Client: Which surface of the target does this antibody Fv cover?

Consultant: It covers parts of the helices and adjoining loops of a hemerythrin family protein from Sulfuritalea sp., including a stretch near the C-terminus. Every structure and binding outcome here is computed rather than measured.

Client: The target sequence is: MNHDLLLGLPEIDSEHRALFAQLDRLIGKPQSHSVAEPFSEILSQLGRQIDAHFVSEESLLKACDMPPEELAEHMSAHEEILEQYTRLNLDLMAGKAIGQQSILKMVRGWIVDHVHQYDSRIRQYVSLSEEQ

The starting Fv is: VH: DVQLQESGPSLVKPSQTLSLTCSVTGDSVADGMWSWIRKFPGNRLEYMGYVFIKGYKYYNPSLKSRISITRDTSKNQYYLDLNSVTTEDTATYYCANNKFDYWGQGTLVTVSA VL: DIVLTQSPATLSVTPGNSVSLSCRASQSVSNKLHWYQQKSHESPRLLIKYASMLESGIPSRFSGSGSGTDFTLSINSVETEDFGMYFCQQRYYGKITFGGGTKLEIK

The two are predicted to dock like this:
Amino acid sequence: MNHDLLLGLPEIDSEHRALFAQLDRLIGKPQSHSVAEPFSEILSQLGRQIDAHFVSEESLLKACDMPPEELAEHMSAHEEILEQYTRLNLDLMAGKAIGQQSILKMVRGWIVDHVHQYDSRIRQYVSLSEEQ
Amino acid sequence: DVQLQESGPSLVKPSQTLSLTCSVTGDSVADGMWSWIRKFPGNRLEYMGYVFIKGYKYYNPSLKSRISITRDTSKNQYYLDLNSVTTEDTATYYCANNKFDYWGQGTLVTVSA
Amino acid sequence: DIVLTQSPATLSVTPGNSVSLSCRASQSVSNKLHWYQQKSHESPRLLIKYASMLESGIPSRFSGSGSGTDFTLSINSVETEDFGMYFCQQRYYGKITFGGGTKLEIK
């Protein structure tokens, strides 16, 4: 994971790291139509992982003493990514020809942009002590 | 509404551990930041630290490894332990919620031989 | 670490007059500066969040301004109930410190 994507929040950084590692593994994997795990199942599992991460992150956001407008903006950004993910799944069900690698790179890009634009601001509200 | 109440000893001997409890009603200590603050003679306030969600904690570096803040969500309480106290730790100790809009009444702790 | 310097240390005022209390940070804290009142024998009470956001239930004669390093708490037409200590507090990057306080007393 890129160094400038680290927030200094061990659990959140670990979740980002796991999500990017999963995406990078899938992007580097050759496509196969006869694989035991169809791409629709891969997308479903990835979607649940993204949603679970957003729920975890929103729990932290609500616990911060963040201005209400800033909190709402960040949560709206999460909703927008989930809507884009849903539209992507609908397009695939309708037969739109989008390659598996292009989908995974697009999703990765959404997450990277979100971390840079929104998650980086979390550090303004939280600092952690070294373990004692 | 949220209420916080400090409890613990009012007198502690030097070198002992100062242990205080904050009992919370009207909100859950599992959520948000829960803080300890102290006021020295002469009205100087010092922020001591907080416990936060997911086990995250922040401690004032001036207290180094002497401080520990923990919580018990089943009792809806959180705690301050300050080790190796000296007379310089004599202060009124407050607990406060995430937004600092609710504070306990404060408890005076005197450190004296 | 960020040091907050409040001035004056003591401010004497006749009720009905207006006052301004200063808080200066040793480095920028953006708008992450908050104001508290502590009356005798009471716990601190939050007045202002984020430099200028008045907390619910606080009289409108209180206001806050500033950004970066220089912050002001203003009280228009001081009332007898306003006497006591006033503290600024910063929460920049989650690290919390208090100023030394200003005592507002009757002239």

Numbering runs sequentially along each chain. I call binder residues heavy or light, and unlabelled residues are the target's. How does the first step, heavy I53→L + Y58→D + Y59→F, fare?

Consultant: Heavy I53 rests against L60 and heavy Y58 against S127, while heavy Y59 touches S129 and hydrogen-bonds to it through its own backbone. The variant ranks worse than the parent sequence, meaning the best design so far. It has no reliable placement on the target, so contacts cannot explain why.

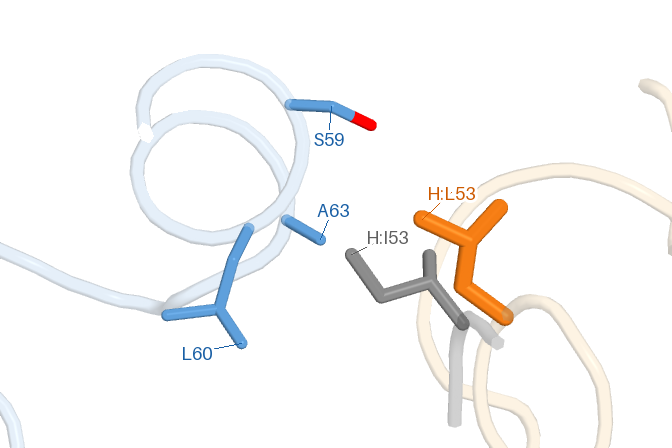
Heavy I53→L overlaid on the parent pose near S59, L60 and A63, with the old side chain gray, the new one orange and target residues blue. Dashes in these pictures mark polar contacts in a single prediction; the text follows the consensus of the predictions, so the two can differ.

Client: What about light K32→D + Y92→R?

Consultant: Light K32 lies against Y125, and light Y92 only grazes Q124. Predicted binding is weaker, with no trustworthy pose. Both mutations alter charge, but their effects cannot be separated.

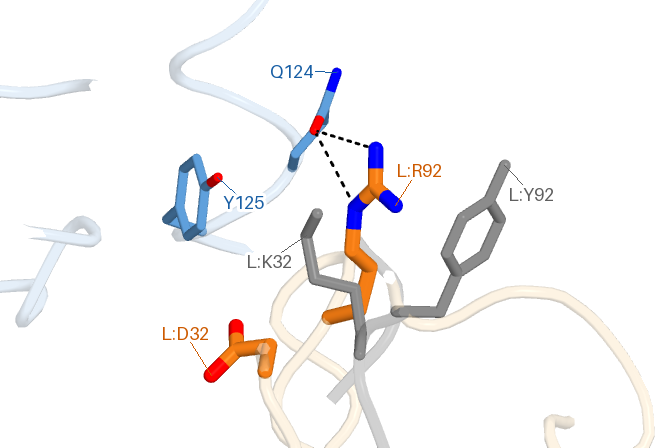
Light K32→D + Y92→R beside Q124 and Y125.

Client: And heavy F52→Q + light Y50→S + light G94→D?

Consultant: Heavy F52 covers L60, A63 and V126. Light Y50 meets D65 and P67, hydrogen-bonding to the D65 backbone, and light G94 skims R123 through S127. This step ranks worse. The new contacts are uncertain, but a polar amide may suit the hydrophobic patch under heavy 52 poorly.

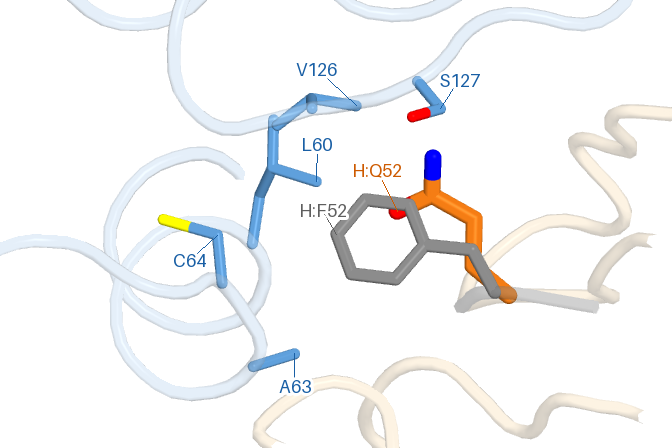
Heavy F52→Q near L60, A63 and V126.

Client: What happens with heavy Y56→N + Y58→M?

Consultant: Heavy Y56 contacts E11 and L128 and hydrogen-bonds to the E11 backbone; heavy Y58 touches S127. By the model, this variant is less likely to bind. Its pose is unresolved, though losing broad aromatic surfaces is a plausible cost.

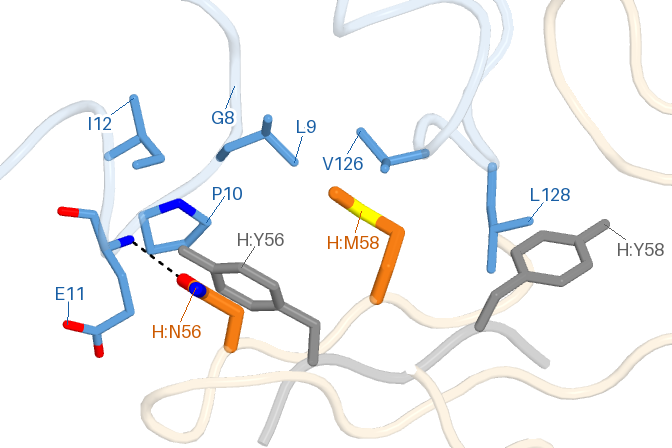
Heavy Y56→N + Y58→M with P10, E11, V126 and L128.

Client: How about heavy K57→G + light Y93→S + light G94→L?

Consultant: Heavy K57 pairs backbone to backbone with S129. Light Y93 does likewise with Q124 and leans on R123 and Q124, while light G94 brushes that stretch. The combination is computed to be unfavorable, without a dependable structure. Adding one glycine and removing another might disturb the loop shapes that align these backbone bonds.

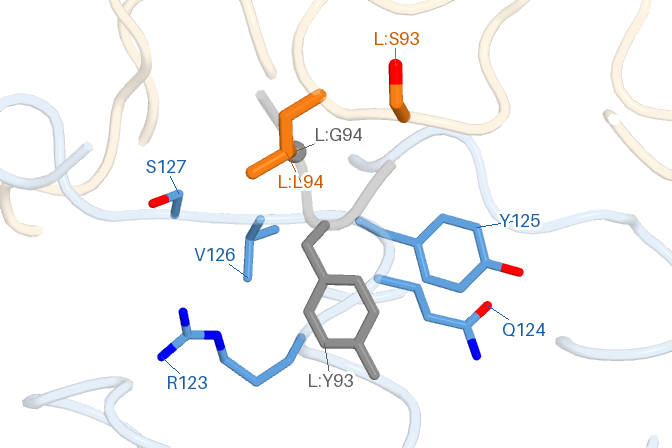
Light Y93→S + G94→L along R123 through S127.

Client: What does heavy F52→D + heavy I53→L + light Y93→K do?

Consultant: Heavy F52 and I53 share L60, with the ring also reaching A63 and V126, and light Y93 lies along R123 and Q124. The variant is predicted to bind more weakly and cannot be placed reliably. A carboxylate on hydrophobic surface could be costly, as could lysine beside positively charged R123.

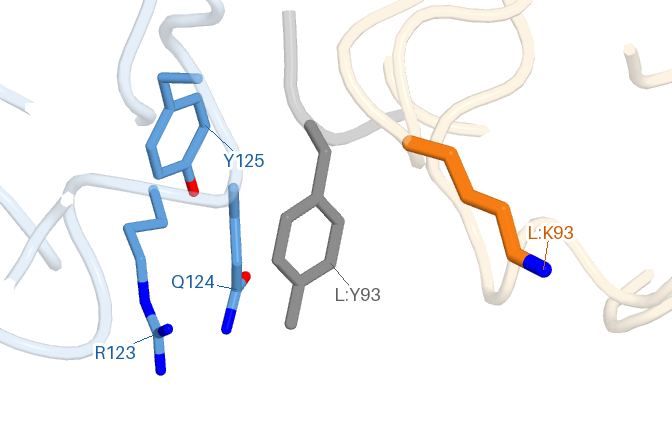
Light Y93→K overlaid on the parent pose near R123, Q124 and Y125.

Client: And heavy Y50→L + Y56→F?

Consultant: These tyrosines hydrogen-bond to the backbones of S127 and E11, respectively. The step ranks worse, leaving the geometry unclear. Neither replacement side chain can donate a hydrogen bond, which may account for it.

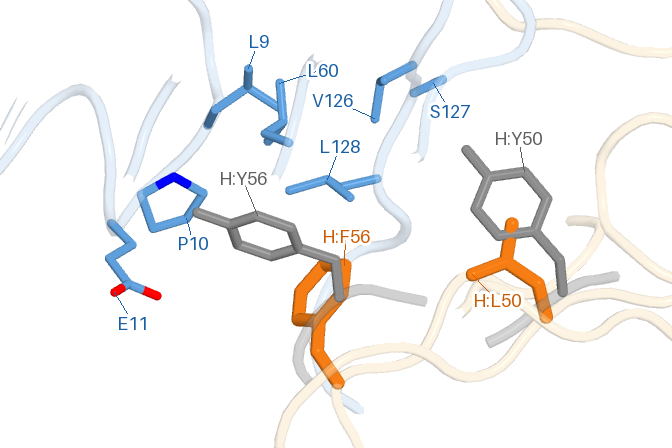
Heavy Y50→L + Y56→F overlaid on the parent pose near E11, S127 and L128.

Client: What comes of heavy Y58→K + light Y50→K?

Consultant: Heavy Y58 sits against S127, and light Y50 engages D65 and P67. Predicted binding is weaker, and no credible pose emerges. Lysine might seem a match for D65, but the tyrosine bonds to that residue's backbone, and its flat ring may suit the proline better.

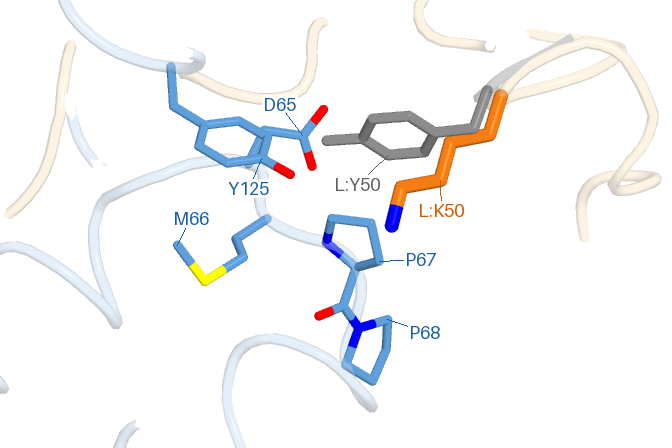
Light Y50→K overlaid on the parent pose near D65, M66 and P67.

Client: How does heavy F52→N + light Y50→M + light G94→E compare?

Consultant: The original residues meet the L60 patch, the D65 loop and, lightly, the stretch around Y125, respectively. This ranks worse, so the starting Fv remains the parent sequence. With no reliable structure, I can only suspect lost aromatic contact or crowding where glycine leaves room.

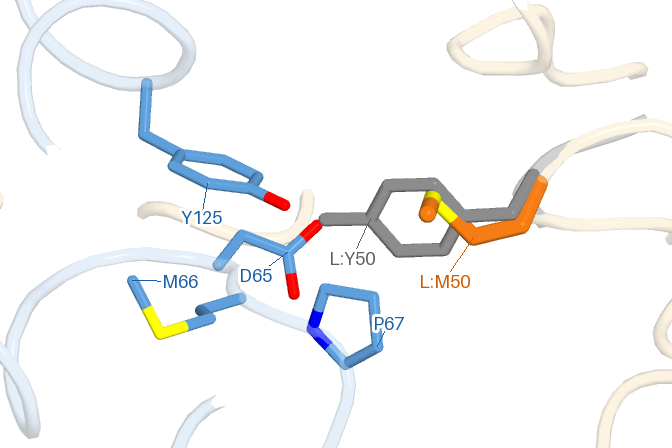
Light Y50→M overlaid on the parent pose beside D65, P67 and Y125.

Client: What about heavy M33→R + Y56→W?

Consultant: Heavy M33 makes only glancing contact with A63, Y125 and V126. Heavy Y56 touches E11 and L128 and bonds to the E11 backbone. The variant is predicted to bind more tightly and becomes the parent sequence.

Heavy R33 now hydrogen-bonds to the Y125 backbone, and heavy W56 spreads over L9, P10, E11 and L128. The tyrosine's hydrogen bond disappears, as does one from heavy K54 to target S56. Arginine's long reach and tryptophan's larger face probably outweigh those losses, though neither can be credited alone.

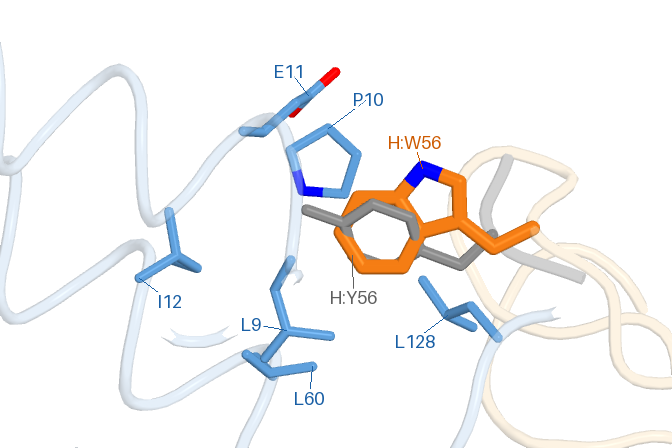
Heavy Y56→W near L9, P10, E11 and L128.

Client: From there, how does heavy K54→F + Y58→W fare?

Consultant: Heavy K54 lies against E11 and forms a salt bridge with it; heavy Y58 contacts S127. This step ranks worse and is not kept.

Heavy F54 still touches E11, without the bridge, and heavy W58 stays on S127. Heavy I53 gains S59, while heavy W56 adds L60 and a hydrogen bond to E11. In this setting, the phenylalanine may gain too little to repay the lost charge pair, or tryptophan may suit heavy 58 poorly.

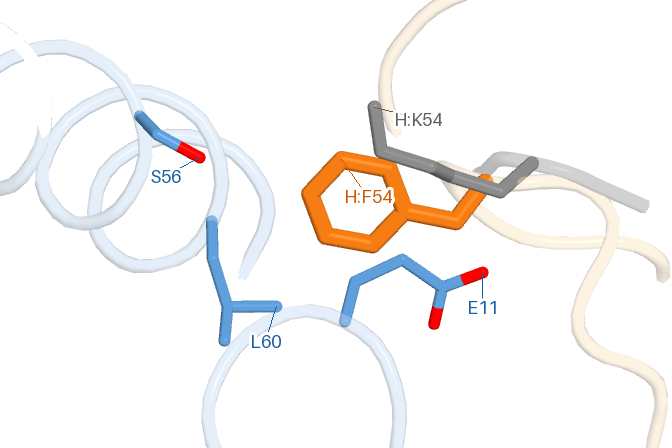
Heavy K54→F with target E11, S56 and L60.

Client: And heavy W56→F + heavy K57→T + light Y92→M?

Consultant: Heavy W56 spans L9 through E11 and L128, heavy K57 pairs with the S129 backbone, and light Y92 just reaches Q124. Predicted binding is far weaker, with no dependable pose. Shrinking the ring at heavy 56 may sacrifice coverage, but the other mutations could contribute.

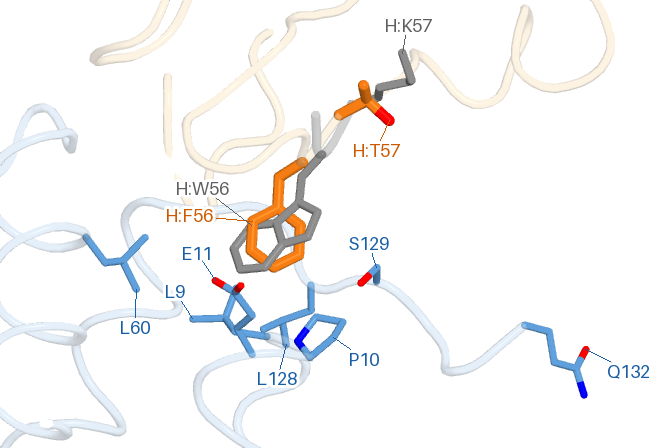
Heavy W56→F + K57→T near L9, E11, L128 and S129.

Client: What happens with heavy F52→S + heavy I53→V + light K32→R?

Consultant: In this parent sequence, heavy F52 and I53 both touch L60 and A63, heavy F52 also meets V126, and light K32 contacts Y125. The variant ranks far worse. Its placement is uncertain, but the smaller heavy-chain residues could leave the hydrophobic patch poorly covered.

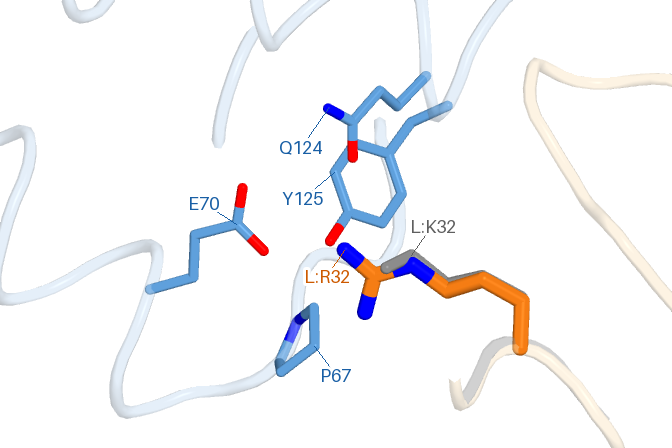
Light K32→R overlaid on the parent pose near P67, E70, Q124 and Y125.

Client: How about heavy F52→M + heavy K54→F + light R91→H?

Consultant: Heavy F52 covers L60, A63 and V126, while heavy K54 and light R91 form salt bridges with E11 and D65, respectively. The step is computed to be favorable, and all three mutations are carried forward.

Heavy M52 keeps A63 and V126, heavy F54 reaches E11, I12 and L60, and light H91 settles against Y125. Both original bridges go. Heavy R33 adds a hydrogen bond to the C64 backbone, heavy I53 trades A63 for S59, and heavy N98 loses its bond to the A63 backbone.

Heavy K54→F also appears in an earlier step that ranks worse, so context seems to matter. Flexible, nonpolar methionine may let the neighboring ring reach L60, though no variant isolates that effect.

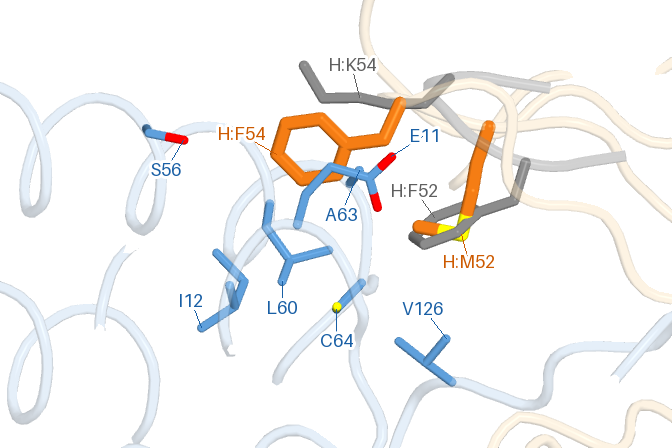
Heavy F52→M + K54→F among E11, I12, L60, A63 and V126.

Client: What does heavy W56→Y + light Y93→N do?

Consultant: Heavy W56 now contacts L9, P10, E11, L60, V126 and L128 and hydrogen-bonds to E11. Light Y93 rests on R123 and Q124, pairing with the Q124 backbone. By the model, the variant is less likely to bind, so the parent sequence stands.

Heavy Y56 bonds to the E11 backbone but misses V126. Light N93 keeps the backbone pairing but loses the ring's contacts. The heavy R33 bond to C64 and the light H91 contact with Y125 also vanish. Reduced surface contact is a plausible cause.

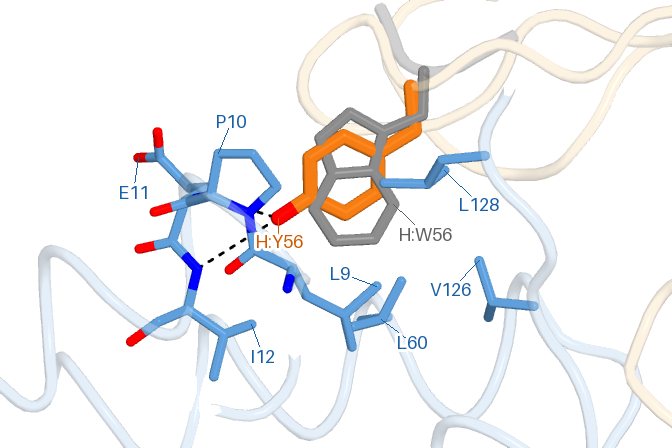
Heavy W56→Y with L9, E11, L60, V126 and L128.

Client: Which design is best overall?

Consultant: The one carrying heavy M33→R + F52→M + K54→F + Y56→W together with light R91→H. It ranks far better than the start, and its predicted interface is moderately confident.

Its sequence is: VH: DVQLQESGPSLVKPSQTLSLTCSVTGDSVADGRWSWIRKFPGNRLEYMGYVMIFGWKYYNPSLKSRISITRDTSKNQYYLDLNSVTTEDTATYYCANNKFDYWGQGTLVTVSA VL: DIVLTQSPATLSVTPGNSVSLSCRASQSVSNKLHWYQQKSHESPRLLIKYASMLESGIPSRFSGSGSGTDFTLSINSVETEDFGMYFCQQHYYGKITFGGGTKLEIK

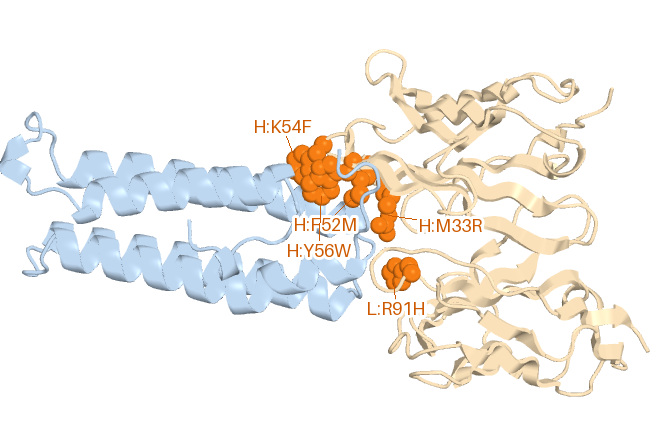
The final complex, with the target pale blue, the binder pale orange and side chains that differ from the start as orange spheres.

Client: So what does this target want from a binder?

Consultant: The predictions favor broad nonpolar coverage of L9, I12, L60, A63, V126 and L128, supplied by methionine at heavy 52, isoleucine at heavy 53, phenylalanine at heavy 54 and tryptophan at heavy 56. They also favor hydrogen bonds to the target's backbone: heavy R33 to C64 and Y125, heavy Y50 to S127, and light Y50 to D65. Rings at light 91 and 93 cover R123 through Y125, while heavy K57 and light Y93 supply backbone pairing.

They disfavor combinations that put small or polar residues at heavy 52, shrink heavy 56, enlarge light G94, or replace the tyrosines at heavy 50, heavy 58, light 50 or light 93. The starting salt bridges appear replaceable when close nonpolar contact compensates. Because the mutations all come in groups, each single-position preference remains an inference.